# Fitting a nanobody to NADH-quinone oxidoreductase subunit C

A proline sits on a strand of NADH-quinone oxidoreductase subunit C, offering a small nonpolar ring with no backbone NH. Around it lie loops and a helical stretch that mix greasy, polar and charged side chains. This patch is the site for a 113-residue nanobody. All structures here are computed, so every effect on binding is a prediction, not a measurement.

Target sequence: MLNLQPLLDQFQATTSQFRDNVRVVVAADKAHALLTTLKEQHGFDMLVDITAVDYLEYEGATDRFGVVYCVLSTETGERLVVKTHVNEPNPTLPTATNLWRGADWMEREVFDMFGITFAGHPDLRRILMPEEFTSYPLRKDYPLKGRGERHNFPVITRSES

Starting nanobody: QVQLQESGGGLVQPGGSLRLSCAASGTIVKDSLMGWYRQAPGKERELVASIFGDQFISYAESVEGRFTISRDNVKNTLYLQMNSLKPEDTAMYYCRDLFTQSWGQGTQVTVSS

A model of the two together, with the target as the first chain:
Amino acid sequence: MLNLQPLLDQFQATTSQFRDNVRVVVAADKAHALLTTLKEQHGFDMLVDITAVDYLEYEGATDRFGVVYCVLSTETGERLVVKTHVNEPNPTLPTATNLWRGADWMEREVFDMFGITFAGHPDLRRILMPEEFTSYPLRKDYPLKGRGERHNFPVITRSES
Amino acid sequence: QVQLQESGGGLVQPGGSLRLSCAASGTIVKDSLMGWYRQAPGKERELVASIFGDQFISYAESVEGRFTISRDNVKNTLYLQMNSLKPEDTAMYYCRDLFTQSWGQGTQVTVSS
Repeated sequence: MLNLQPLLDQFQATTSQFRDNVRVVVAADKAHALLTTLKEQHGFDMLVDITAVDYLEYEGATDRFGVVYCVLSTETGERLVVKTHVNEPNPTLPTATNLWRGADWMEREVFDMFGITFAGHPDLRRILMPEEFTSYPLRKDYPLKGRGERHNFPVITRSES
Repeated sequence: QVQLQESGGGLVQPGGSLRLSCAASGTIVKDSLMGWYRQAPGKERELVASIFGDQFISYAESVEGRFTISRDNVKNTLYLQMNSLKPEDTAMYYCRDLFTQSWGQGTQVTVSS
């Protein structure tokens, strides 16, 4: 069982409660190093998900975006959630594709949905050639269900997990 | 092919300083996530410091305030300035390009009287 306190001390991180999960919250400039340590020294060999939240209209929020990594040790069955925050004008994190291959498509999806970049990601370079992303599937769903007048809505995330 | 060559290790007294260098080829240091790792006898290799761009610099707690990671973009070289060295810093030090997962061969740092 992983004792979190040494990691919290090492990376100046904190915990937060979210229903059934304890989350480690860390500053953006230390997030990749924390993830690296989890994989290399604590056996978190599987990346379950990368998601993001746009806090633009949330009361009390001081950050624009949350980025959430869910990692798992396949040996112990332990699951850990790591959250960091990034802000405009350049919401950027180093890519996690060096740690987990599954980060490739997960980071691309976050980029497509929120415009958060993952520096060093090989596929983001190809996406940034003259083709641009202009819509989100969720935004299209909202206009069709509600009014049918527009295909674009303010960004709304489906989940944080 | 990425090649990383460390230098600058050696024997130093407690409280002393060393500067490690890592000359890189086959990768561009300023465009990659670069790091220094160390491995003390009988221990696992651990991340000591990392740098990506100008805004993503991180240090292990045990070295923060004493070590400084930097790079020279013209020479395509990564550095680790190590000050106030302690016997606990004795280890083989490795340069790594974390995006390509490439390792150097290491340079020994020994801190003893």

Numbering runs sequentially along each chain, with no antibody scheme. In the starting model, the binder's CDR2 residues F52 and F56 both rest on that proline, target P94, as does F99 of CDR3. Binder L33 in CDR1 meets target H32, and framework L47 meets target A33. From CDR3, R96 forms a salt bridge with target E40, while L98 and Q101 hydrogen-bond to target N98.

Every swap is in the binder. Each design is built from and compared with the reference, the best design so far, which is initially the starting nanobody.

## 1. L33T/F56H/L98S

L33T/F56H/L98S is predicted to bind much worse. In the reference, L33 leans on target H32, F56 covers target A28, D29, T92, L93 and P94, and the L98 backbone bonds to target N98. The variant has no reliable placement, so its contacts are unknown. All three replacements are smaller and more polar, and lost hydrophobic surface is a plausible cause, though no one swap can be blamed.

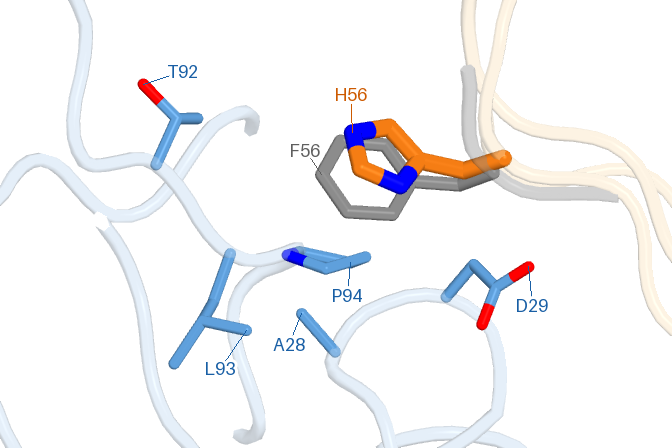
F56H in superposed models near target A28, D29, T92, L93 and P94, with the old side chain gray, the new one orange and target residues blue. Throughout, dashed lines are the polar contacts of just the one model drawn; only those that persist from model to model count as bonds in the text.

## 2. L33Q/R96N/L98T

With L33Q/R96N/L98T, predicted binding is much worse. The binder again trades its leucines at target H32 and N98 for polar residues, and short, neutral asparagine cannot replace the R96 salt bridge to target E40. The model finds no dependable arrangement, and the three effects cannot be separated. The reference is unchanged.

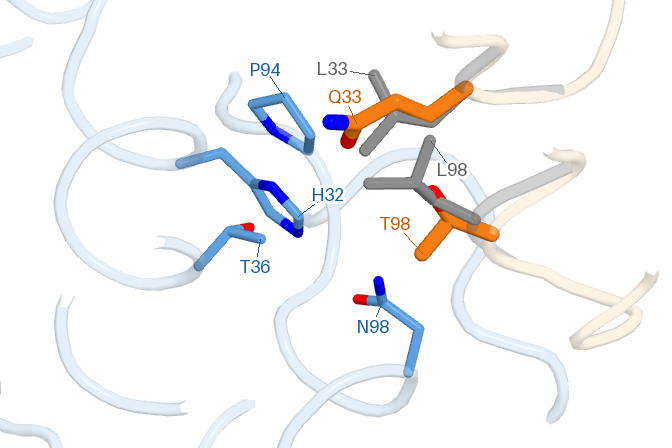
L33Q and L98T in superposed models beside target H32, T36, P94 and N98.

## 3. F52I

F52I alone is predicted to bind much worse. The CDR2 phenylalanine lies against target P94 and A119, whereas the isoleucine variant cannot be positioned with confidence. Both side chains are hydrophobic, which suggests that shape matters here. Isoleucine branches right next to the backbone and may struggle to present its carbons to this surface.

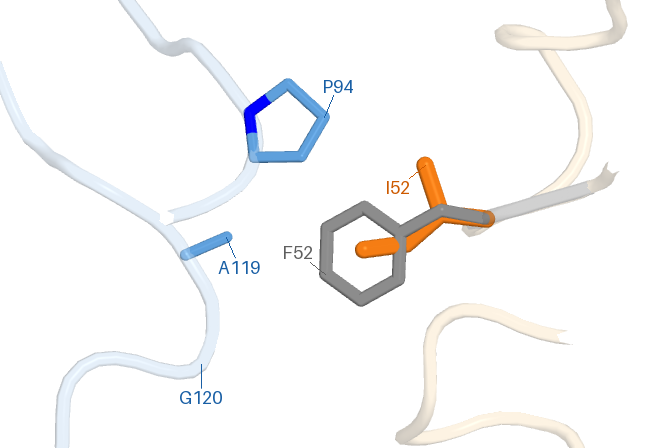
F52I in superposed models next to target P94, A119 and G120.

## 4. F56P

The prediction for F56P is much worse binding. F56 spans the target's A28 and D29 loop and the stretch from T92 to P94. Proline has little of that reach and also constrains the CDR2 backbone. Either could explain why no convincing complex emerges, and phenylalanine stays.

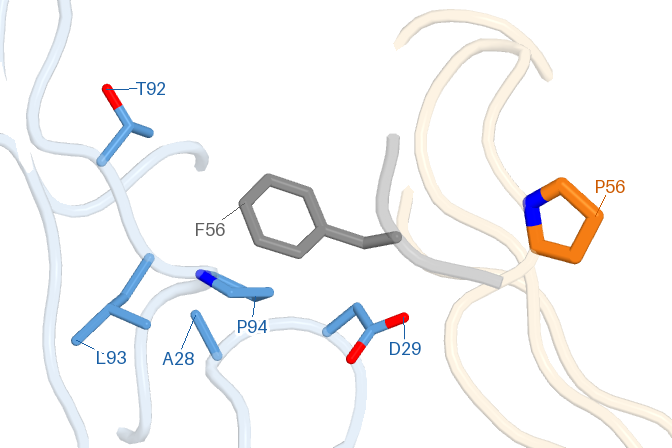
F56P in superposed models facing target A28, D29, T92, L93 and P94.

## 5. F99Y

F99Y is predicted to bind worse. In the reference, this CDR3 ring sits against target P94 and T95. Tyrosine keeps the ring and adds a hydroxyl, which generally needs a hydrogen-bond partner if buried. The variant's placement is too uncertain to show whether it finds one, so the contacts leave this result unexplained.

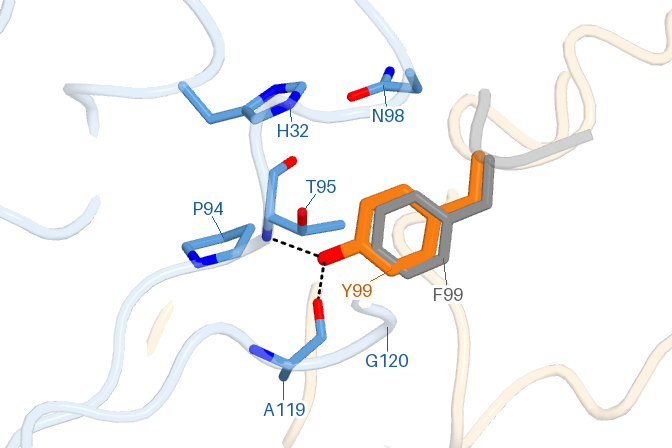
F99Y among target H32, P94, T95, N98, A119 and G120.

## 6. Q101F

Q101F also gives a design predicted to bind worse. The CDR3 glutamine hydrogen-bonds to the backbone of target N98, which a phenylalanine side chain cannot do. No trustworthy model shows what the ring does instead. It may be too bulky or rigid to offer a useful contact in exchange.

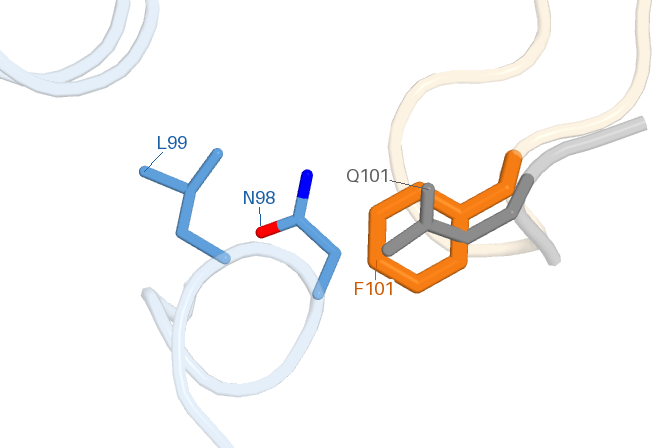
Q101F beside target N98 and L99.

## 7. S58K

For S58K, modeled binding is much worse. The CDR2 serine only grazes target D29 and K30. Lysine could in principle pair with the aspartate, but the variant never settles into a clear position. A long, positive side chain may crowd the loop or be repelled by target K30. The starting nanobody remains the reference.

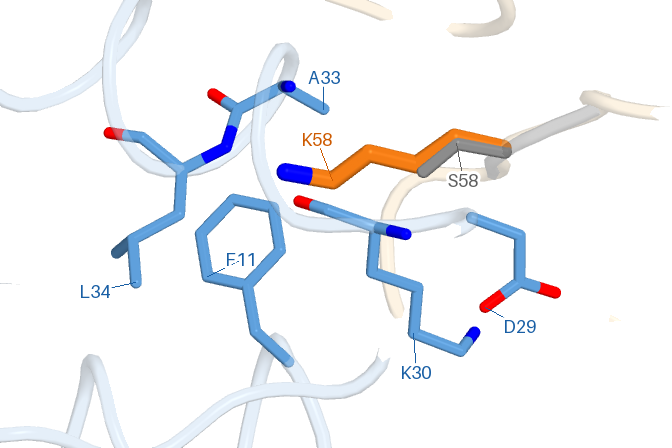
S58K in superposed models near target F11, D29, K30, A33 and L34.

## 8. Q101L

Q101L is predicted to bind much better. Glutamine's hydrogen bond to the target N98 backbone gives way to a leucine nestled against target L99. Other contacts shift as well: binder L33 reaches target P94, S58 hydrogen-bonds to target K30, and L98 meets target A33, which binder L47 leaves.

Because this is a single swap, the gain belongs to it. The likely reason is a well-fitted hydrophobic contact that helps seat the whole binder. Phenylalanine's poorer showing suggests that leucine's size and flexibility count too. This design becomes the reference.

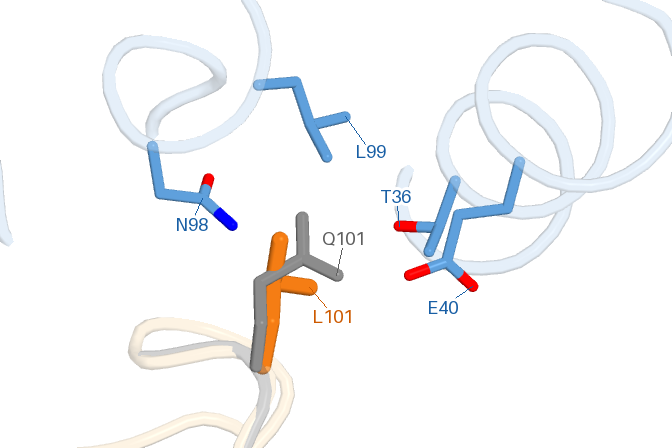
Q101L in superposed models with target T36, E40, N98 and L99.

## 9. F56V/L98I/F99G

Predicted binding is much worse for F56V/L98I/F99G. In the current reference, F56 touches target A28, D29 and T92, L98 touches target A33, and F99 covers target H32, P94 and T95. The backbones of binder L98 and F99 both bond to target N98.

The swaps remove two aromatic rings and probably make CDR3 floppier through the glycine. No credible complex results, and each swap's share of the loss is unknown. None is kept.

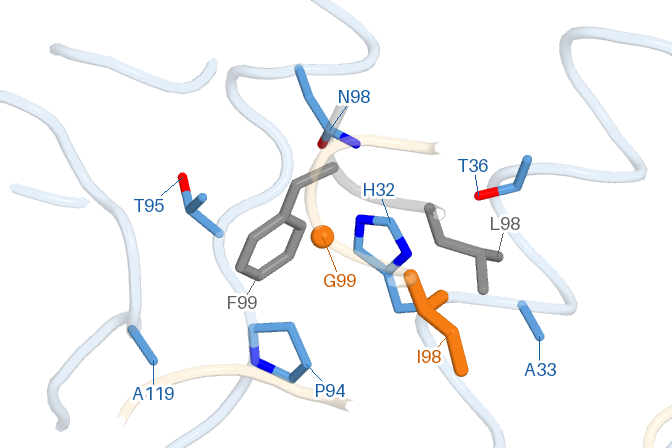
F99G and L98I near target H32, A33, T36, P94, T95, N98 and A119.

## 10. I28T/Q55V/F99Y

I28T/Q55V/F99Y is predicted to bind better. Binder position 28 in CDR1 has no lasting target contact before or after. In CDR2, Q55 merely brushes target N90, whereas V55 rests on target T92, which F56 gives up. Binder S58 gains a hydrogen bond to target D29.

Y99 keeps the contacts with target P94 and T95 and the backbone bond to N98, though not the H32 contact in this model. It adds hydrogen bonds to the backbones of target T95 and A119. F99Y alone was unfavorable in design 5, so either the L101 background suits it better or its companions supply the gain. All three swaps enter the reference, with none credited individually.

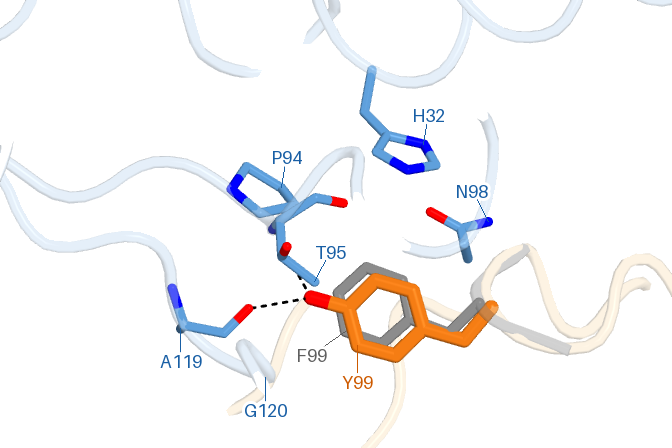
F99Y surrounded by target H32, P94, T95, N98, A119 and G120.

## 11. L101S

The L101S design is predicted to bind much worse. Leucine lies against target L99, and serine is too short and polar to reproduce that contact. The variant's position on the target becomes uncertain. Alongside glutamine and phenylalanine, this points to a preference for a medium-sized aliphatic side chain, and L101 stays.

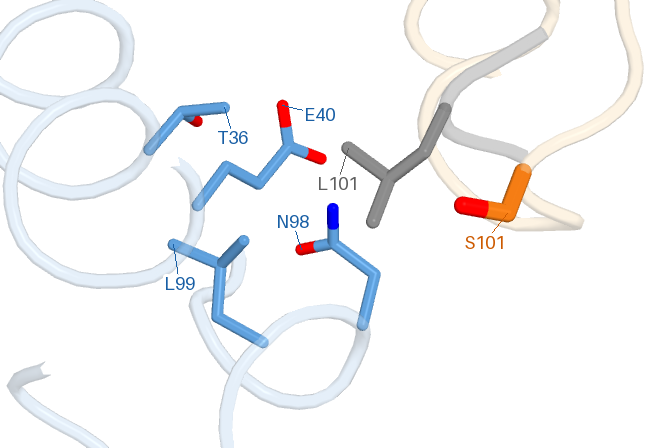
L101S near target T36, E40, N98 and L99.

## 12. F56K

F56K leads to much worse predicted binding. F56 now contacts target D29 and P94. Although lysine might pair with D29, no well-defined complex supports that idea. A flat ring probably covers this surface better than a flexible, charged chain, consistent with the losses in designs carrying histidine, proline or valine here.

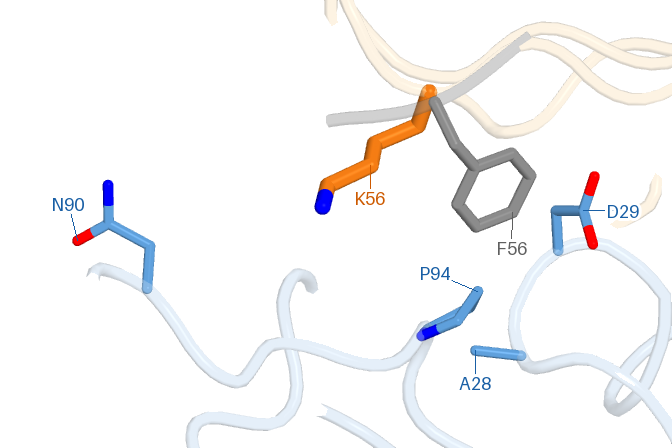
F56K in superposed models beside target A28, D29, N90 and P94.

## 13. F52L

F52L is predicted to bind better. Leucine touches the same target residues as phenylalanine, P94 and A119, so the contacts alone do not explain the gain. Leucine may fit more snugly. Like phenylalanine, and unlike isoleucine, it has no branch next to the backbone, although F52I was tried in an earlier background. L52 joins the reference.

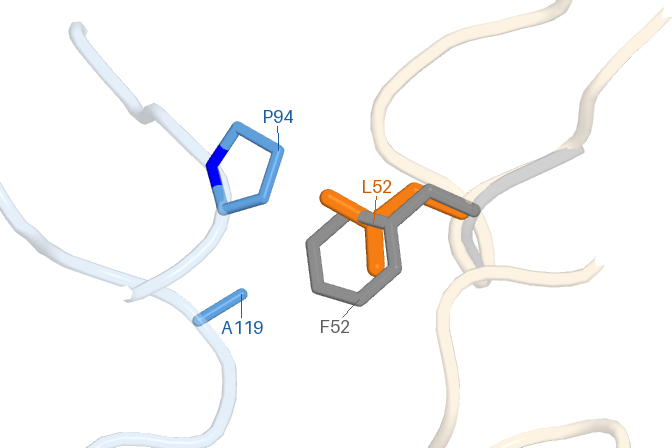
F52L against target P94 and A119.

## 14. R96Y

With R96Y, the nanobody is predicted to bind much worse. Arginine's salt bridge with target E40 is beyond an uncharged tyrosine, and the variant cannot be placed reliably. This swap isolates the position, as design 2 did not, and suggests that the charge pair helps anchor CDR3. R96 stays.

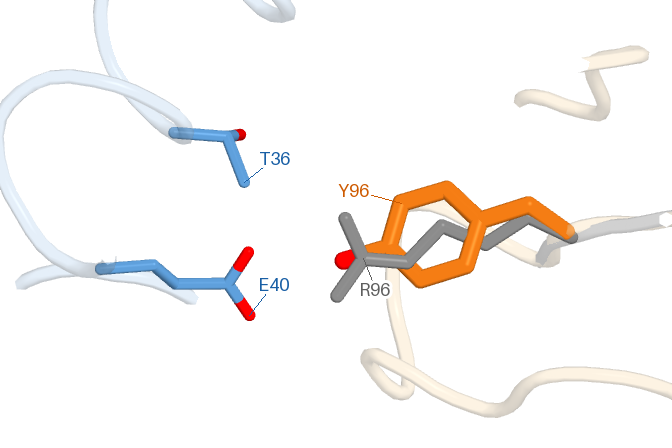
R96Y in superposed models opposite target T36 and E40.

## 15. S50N/L98Q/Y99F

S50N/L98Q/Y99F is predicted to bind much worse. CDR2 position 50 only skims target D29 as either serine or asparagine. Q98 keeps the backbone bond to target N98 but loses leucine's contact with target A33.

F99 still lies on target P94 and T95 and also rests against A119 and G120. It lacks the H32 contact that Y99 makes in the current reference, along with the hydrogen bonds to target T95, A119 and N98. These losses plausibly contribute, but the swaps are not tested separately here. The reference stands.

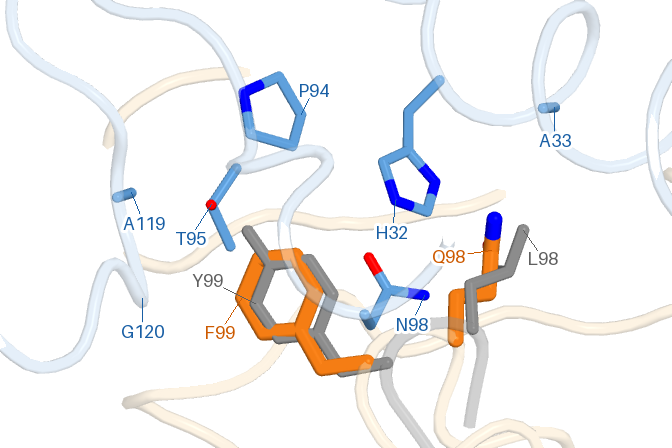
Y99F and L98Q among target H32, A33, P94, T95, N98, A119 and G120.

## The resulting nanobody

The best overall is design 13, carrying I28T/F52L/Q55V/F99Y/Q101L. It is predicted to bind much better than the start, with a confidently modeled interface.

Final sequence: QVQLQESGGGLVQPGGSLRLSCAASGTTVKDSLMGWYRQAPGKERELVASILGDVFISYAESVEGRFTISRDNVKNTLYLQMNSLKPEDTAMYYCRDLYTLSWGQGTQVTVSS

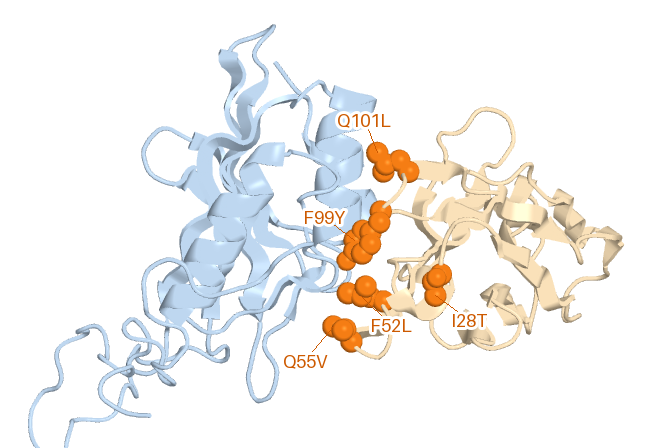
The whole final complex, with the target pale blue, the binder pale orange and side chains that differ from the start as orange spheres.

## What this target wants

The predictions favor a hydrophobic cluster around target P94, formed by binder L33, L52, F56 and Y99, with V55 nearby on target T92. Shape appears to matter: leucine is preferred at binder positions 52 and 101, the latter against target L99, and phenylalanine at 56. Tyrosine at binder position 99 bonds to the target backbone in the final model, but its benefit is not isolated and may depend on context.

They also favor keeping the polar anchors: binder R96 opposite target E40, small S58 bonding to target D29 and K30, and the CDR3 backbone alongside target N98. The Y59 backbone bond to target K30 and the E61 contact with target Q12 appear in the final model but are untested.

The models discourage isoleucine at binder position 52, proline or lysine at 56, lysine at 58, tyrosine at 96, and polar or aromatic side chains at 101. Replacing binder L33 or L98 also accompanies worse predicted binding, though only in combined swaps.